Single changes to a nanobody against an XRE family regulator

Target, an XRE family transcriptional regulator from Anaeromyxobacter (possibly one domain of it): MKVNDRLRAQRTKLGLTDAEVASGAQLSRDEFRDLEQHEDEAVHVLHLRNLRLLCEVLGVDALDLLGIPCASCAGSDVGRSRGGRHDVVRERRVALGLSQADLADRIGFEAGVVDDIERDPDYLERWSAGLVLSLAEVLAVPPQVLLDVRCPKCGR

Starting nanobody: DVQLVESGGGSVQAGGSLRLSCAASGKLSGYFMMGWFRQAPGKEREGVAAGYSFYGFTYYADSVKGRFTVSLDNAENTVYLQMNSLKPEDTALYYCAAERLDPTSSLYYWNPDYWGQGTQVTVSS

Computed backbone of the complex, before any changes:
Amino acid sequence: MKVNDRLRAQRTKLGLTDAEVASGAQLSRDEFRDLEQHEDEAVHVLHLRNLRLLCEVLGVDALDLLGIPCASCAGSDVGRSRGGRHDVVRERRVALGLSQADLADRIGFEAGVVDDIERDPDYLERWSAGLVLSLAEVLAVPPQVLLDVRCPKCGR
Amino acid sequence: DVQLVESGGGSVQAGGSLRLSCAASGKLSGYFMMGWFRQAPGKEREGVAAGYSFYGFTYYADSVKGRFTVSLDNAENTVYLQMNSLKPEDTALYYCAAERLDPTSSLYYWNPDYWGQGTQVTVSS
Repeated sequence: MKVNDRLRAQRTKLGLTDAEVASGAQLSRDEFRDLEQHEDEAVHVLHLRNLRLLCEVLGVDALDLLGIPCASCAGSDVGRSRGGRHDVVRERRVALGLSQADLADRIGFEAGVVDDIERDPDYLERWSAGLVLSLAEVLAVPPQVLLDVRCPKCGR
Repeated sequence: DVQLVESGGGSVQAGGSLRLSCAASGKLSGYFMMGWFRQAPGKEREGVAAGYSFYGFTYYADSVKGRFTVSLDNAENTVYLQMNSLKPEDTALYYCAAERLDPTSSLYYWNPDYWGQGTQVTVSS
């Protein structure tokens, strides 16, 4: 089932209007309507912060909505850092032998973008989930770490 | 540094079809939008359709929805506009446009950095 169909089904199940869901997710009604009409906008257009609020309003798990298996339930270490996801990015970049400019080039952005990621644990909240997934792939870390979401089954 | 080259314009009778293409030369990589504006004589330039290198979003002006389809080939950095069921009102100079994006850019507001020279589309009744 596509992400947009899952959103519509869950809203309908809860008996919520598009306006009520939009308000809870801090979206305009038109923005939320677009999320229901276009397959992957929740993944690729919507900022992670709004996706998080949308999941809360609809009572859905973000990893499940995005089709991402929990790394811990699959038998891998999640690899969280005490300081949070911005430290994970820095630590993995250094472990890979990459400068900030090298990583920026690999992910297709200006060099200052990596500095912003590594200095501010909330910078990625203004990224789409799809872009965060791409970053996680380049760094070879579980997406749940950079999305900053916990698995509902194991808590990791 | 980036140059946009349009092709595919021409003359067609109402109800006909045309396909525009626009190739970007130079370094347009990473996260970007490409698309089309048009300007009819005596009118303001208007956005027609756009897509971006990271998929999931396309824009269409209301006047072309259902008739025009935009597509972006990331490997070739080429955007296409398939125009079906053309009307005389679609007669205009069509411009290719592109915008470099950062990861926090709003996709609901389009502010192109690069423009092509334009290709003429003429639809006769």

The site has a largely hydrophobic patch formed by target F109, V113, W127 and L131, with Y123 and R126 alongside. Another stretch offers target H44 and V45, together with the acidic E31. At the start, binder Y31 in CDR1 and P103 and T104 in CDR3 meet the first region. Binder F54 in CDR2 reaches target L131, while Y55 and F57 in CDR2 and L107 and Y108 in CDR3 meet the second region.

Every structure here, and every statement about binding, comes from computational prediction and has not been measured. Numbering runs sequentially along each chain and follows no antibody scheme. Each step makes one change to the reference, which is the best design up to that point.

With G56->L, predicted binding comes out about equal to that of the reference. Neither glycine nor leucine at this CDR2 position keeps a steady contact with the target. The neighbours gain a little: binder Y55 now lies against target L131 and hydrogen bonds to its backbone, and binder F57 reaches target H44. These additions bring no net benefit, and G56 stays.

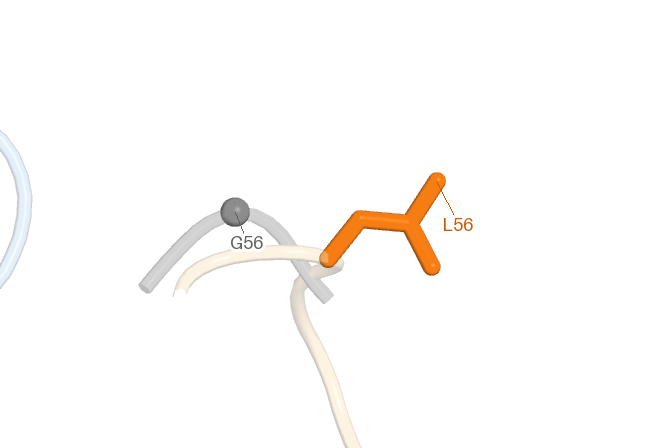
G56->L, with the old binder laid onto the new pose and no target residue near enough to draw; close-ups show the old side chain in gray, the new one in orange and target residues in blue. The close-ups each come from a single predicted structure, whose polar contacts are dashed; the text goes by what most predictions agree on, which may be fewer bonds.

In the F54->A variant, modelled recognition of the target is essentially intact. The CDR2 phenylalanine rests on target L131, whereas alanine makes no lasting contact, and the pose shifts. The ring therefore seems dispensable in this design. Removing it gains nothing either, so the reference is unchanged.

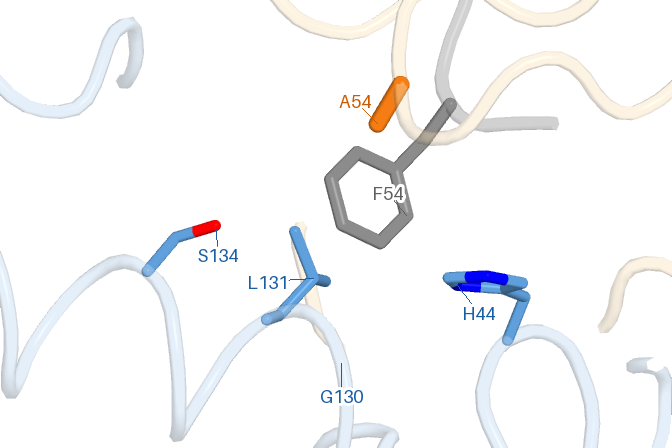
F54->A beside target H44, G130, L131 and S134.

For D102->G, the predicted interaction with the target is worse than that of the reference. Binder D102 in CDR3 only grazes target F109, yet the glycine variant has no reliable pose. So slight a contact does not explain the result. Glycine may loosen the loop just ahead of binder P103. D102 is kept.

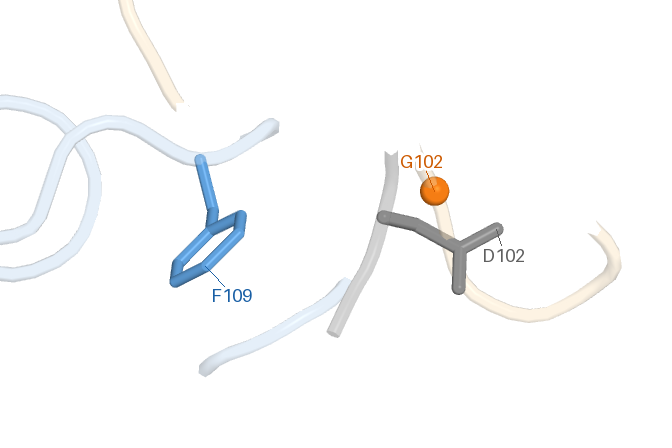
D102->G near target F109, with the variant laid onto the earlier design's pose.

With T104->D in place, binding is predicted to be weaker than for the reference. This CDR3 threonine sits against target Y123 and R126. An aspartate might be expected to pair with the arginine, but the model finds no dependable placement for the variant. Threonine's small, neutral side chain probably fits here better than a carboxylate, which is costly to strip of water. The change is dropped.

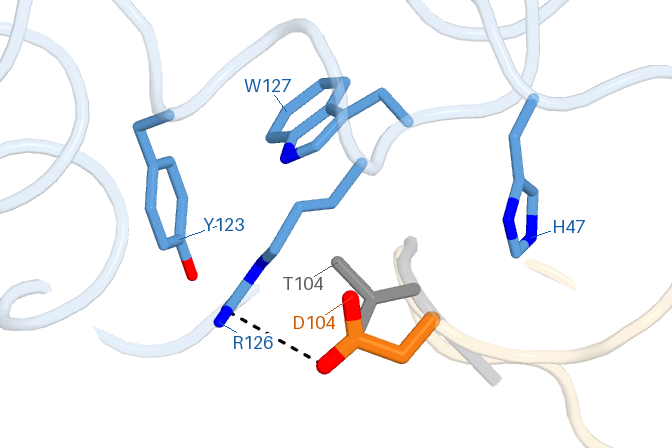
T104->D among target H47, Y123, R126 and W127.

P103->K yields a looser predicted binder. The CDR3 proline nestles against target F109, V113 and W127, and with lysine the binder's position becomes uncertain. A compact, nonpolar ring suits these side chains and also restrains the loop. Lysine gives up that restraint and brings a charge to a hydrophobic patch, and either could account for the loss. P103 remains.

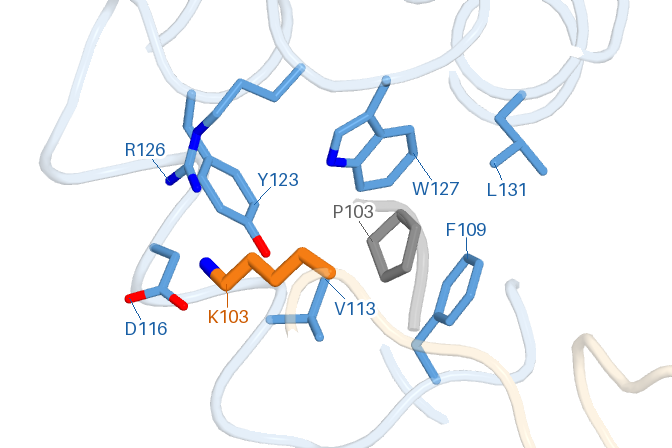
P103->K with target F109, V113, Y123, R126, W127 and L131, the variant laid onto the earlier design's pose.

With Y31->D, computed binding comes out weaker than for the reference. Binder Y31 in CDR1 covers target F109 and L131, while the aspartate variant settles into no convincing pose. A short, charged side chain is presumably a poor substitute for a broad ring on these two hydrophobic residues. The tyrosine stays.

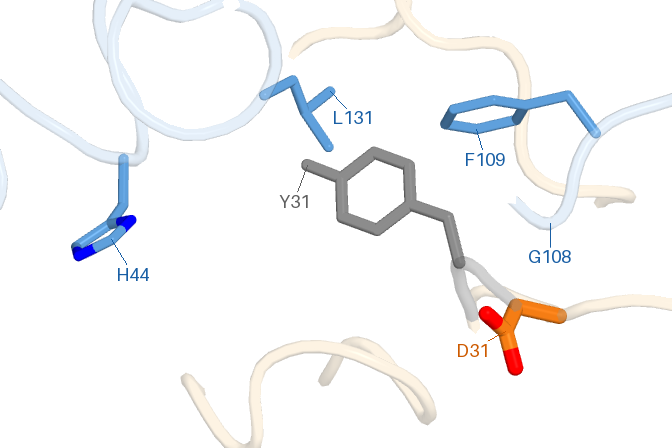
Y31->D facing target H44, G108, F109 and L131.

In the Y55->D variant, predicted recognition of the target is far better. The CDR2 tyrosine simply leans on target H44. Aspartate keeps that contact, adds a hydrogen bond to H44 and also touches target L131. The pose shifts, bringing further gains: binder G30 forms a backbone-to-backbone hydrogen bond with target G108, binder F54 reaches target F109, and binder F57 meets target D40.

A carboxylate is a natural acceptor for a histidine NH, and the shorter side chain may let the loops seat more closely. The benefit could come from both the new bond and the new pose. Y55->D is carried forward in the new reference.

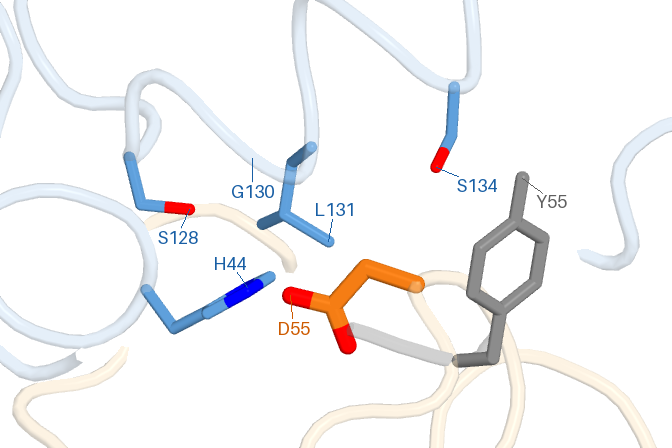
Y55->D with target H44, S128, G130, L131 and S134, the old binder laid onto the new pose.

For S105->D, the modelled interaction is far worse than that of the new reference. The CDR3 serine just brushes target H47. The variant has a backbone hydrogen bond between position 105 and H47, and binder Y108 gains contact and a hydrogen bond with target D34. However, the bonds from binder D55 to target H44 and from binder G30 to target G108 vanish, as does the contact of binder F54 with target F109. All three arrived with Y55->D, which suggests that they are worth more than their replacements. S105 is retained.

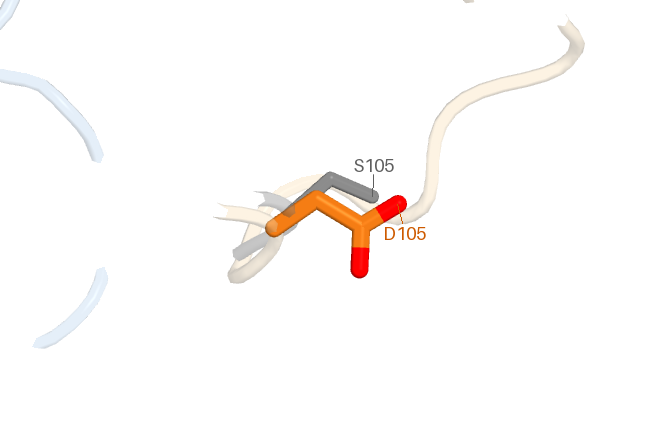
S105->D, with no target residue close enough to be drawn.

With T104->Y in place, binding is expected to be much weaker than for the reference. In the current pose, binder T104 lies against target Y123 and R126 and also makes a backbone hydrogen bond to target H47. Tyrosine could in principle stack on such neighbours, but no trustworthy pose emerges. The ring may be too large for the space, and the change is discarded.

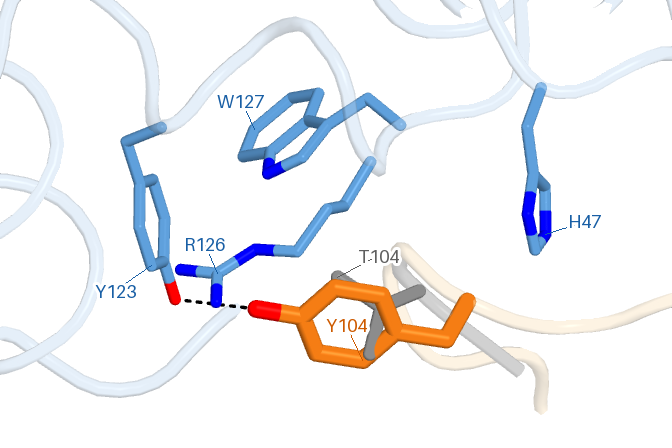
T104->Y among target H47, Y123, R126 and W127.

L107->E yields a much looser binder in the prediction. Binder L107 in CDR3 makes a simple hydrophobic contact with target V45, and the glutamate variant cannot be placed with confidence. A carboxylate is a poor partner for valine, and the nearby target E31 may repel it as well. The leucine stays.

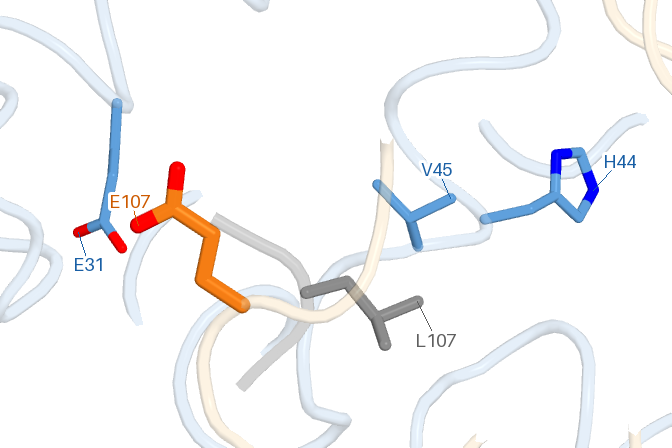
L107->E near target E31, H44 and V45.

With T104->I, predicted binding comes out far weaker than for the reference. Isoleucine preserves the backbone hydrogen bond to target H47 and the contacts with target Y123 and R126. The losses lie elsewhere: binder D55 no longer rests against target H44, binder F57 leaves target D40, and binder Y108 leaves target V45. The local contacts do not explain this, though extra bulk or the missing hydroxyl may alter how the binder sits. Aspartate, tyrosine and isoleucine all fall short here, so threonine's combination of size and polarity seems to matter, and it is kept.

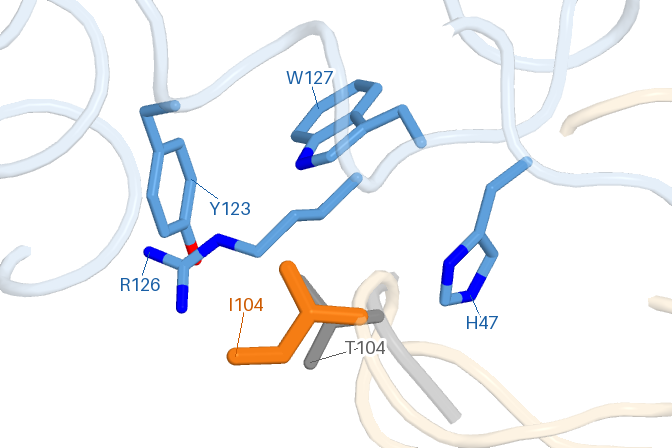
T104->I among target H47, Y123, R126 and W127.

In the P103->M variant, computed recognition of the target is far poorer. Proline's contacts with target F109, V113 and W127 give way to a complex with no well-defined pose. Methionine is nonpolar, so the charge that lysine brought is unlikely to be the whole difficulty at this position. Both replacements are long and flexible, which points to proline's compact shape or its hold on the backbone. The reference keeps P103.

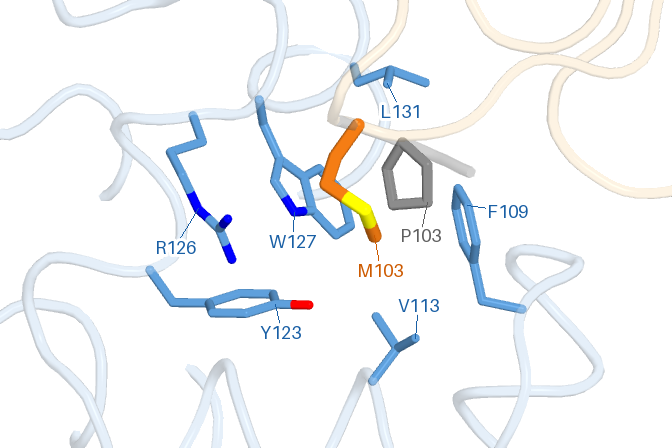
P103->M with target F109, V113, Y123, R126, W127 and L131.

For F54->V, the predicted interaction is better than that of the reference. In the pose adopted since Y55->D, binder F54 spreads over target I107, F109, L131 and S134. Valine keeps F109 and L131, gives up I107 and S134, and picks up target G108. The backbone hydrogen bond between binder G30 and target G108 is lost, so that particular bond is evidently not essential.

Alanine has already suggested that the ring is unnecessary, although that was in the starting design. Valine may be small enough to fit easily while still reaching the hydrophobic patch. F54->V joins Y55->D in the reference.

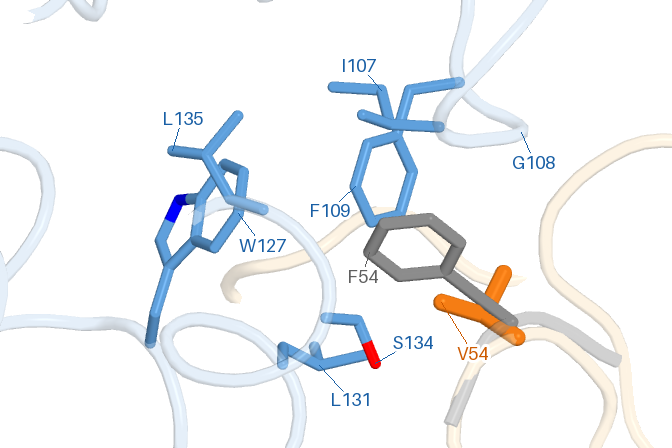
F54->V with target I107, G108, F109, W127, L131, S134 and L135.

With D55->H in place, modelled binding is much weaker than for the reference. Histidine still touches target H44 and L131 and adds G130. It also forms hydrogen bonds to target S134 and to the backbone of G130 and L131. What it lacks is aspartate's hydrogen bond to H44. The original tyrosine lacks it too, so this one pairing appears more valuable than a larger ring with other polar contacts. D55 stays.

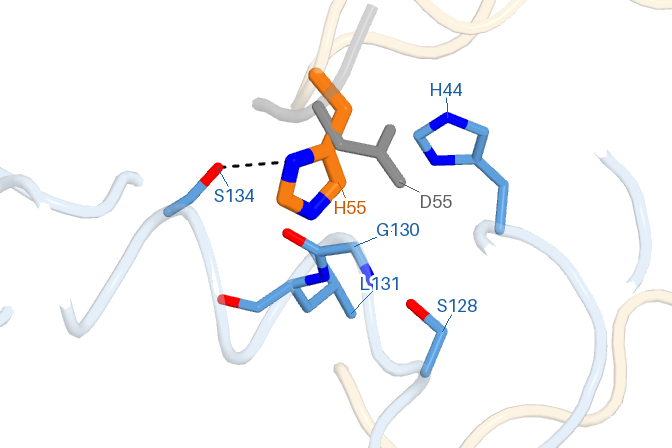
D55->H beside target H44, S128, G130, L131 and S134.

V54->Y yields a far looser predicted binder. Valine lies against target G108, F109 and L131. Tyrosine keeps L131 but trades the other two for target G130 and S134, with a hydrogen bond to the G130 backbone. Next door, binder D55 loses its contact with L131. The large, polar-tipped ring seems to be displaced from F109 and to disturb its neighbour, consistent with a preference for something compact here. V54 is retained.

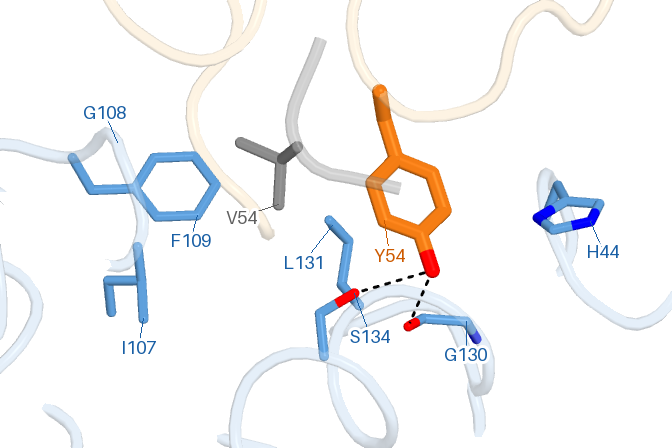
V54->Y with target H44, I107, G108, F109, G130, L131 and S134.

With L107->T, computed binding comes out weaker than for the reference. Where binder L107 sits firmly on target V45, threonine only skims V45 and H44. It is probably too short and too polar to replace leucine. Together with the glutamate result, this suggests that the position needs a nonpolar side chain with some reach, and L107 remains.

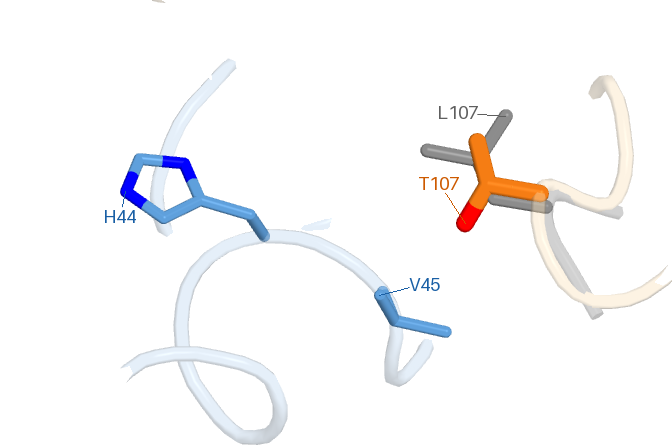
L107->T near target H44 and V45.

In the Y31->I variant, predicted recognition of the target is much poorer. In the reference, binder Y31 covers target F109 and L131 and shares a backbone-to-backbone hydrogen bond with target G108. Isoleucine keeps both hydrophobic contacts but loses the bond. Binder V54 also comes away from target F109, and binder D55 from target L131. Since aspartate fares poorly here too, the tyrosine ring may help to position both its own backbone and the adjacent CDR2. The change is not kept.

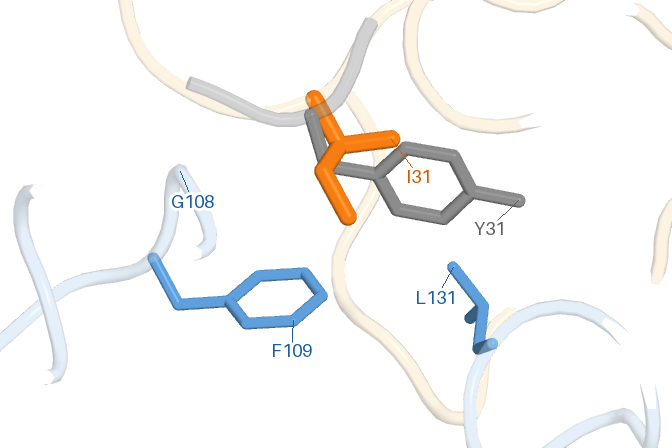
Y31->I facing target G108, F109 and L131.

The best design overall carries Y55->D and F54->V. It is predicted to bind far better than the starting nanobody, with moderate confidence in the modelled interface.

Final sequence: DVQLVESGGGSVQAGGSLRLSCAASGKLSGYFMMGWFRQAPGKEREGVAAGYSVDGFTYYADSVKGRFTVSLDNAENTVYLQMNSLKPEDTALYYCAAERLDPTSSLYYWNPDYWGQGTQVTVSS

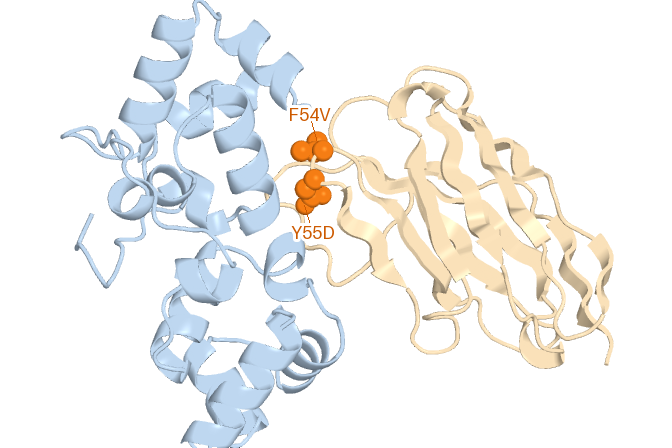
The whole final complex, with the target in pale blue, the binder in pale orange and the side chains changed by F54->V and Y55->D as orange spheres.

Against this target, the predictions favor close-fitting, largely nonpolar cover for the hydrophobic patch. That means tyrosine at binder position 31 over target F109 and L131, with its backbone bonded to target G108, a compact valine at 54 on the same residues, and proline at 103 against target F109, V113 and W127. Beside the patch, they favor aspartate at binder 55 to hydrogen bond with target H44, and threonine at 104 against target Y123 and R126, with its backbone bonded to target H47. Target V45 is best served by leucine at binder 107. Binder F57 and Y108 also contact V45, although neither is varied here.

The predictions disfavor charges at binder 31, 103 and 107, aspartate at 104 or 105, glycine at 102, larger side chains at 103 and 104, and bulky rings at 54 and 55. Hydrophobicity alone does not stand in for Y31 or P103, and extra hydrogen bonds bring no predicted benefit in the variants that lose the pairing of binder D55 with target H44.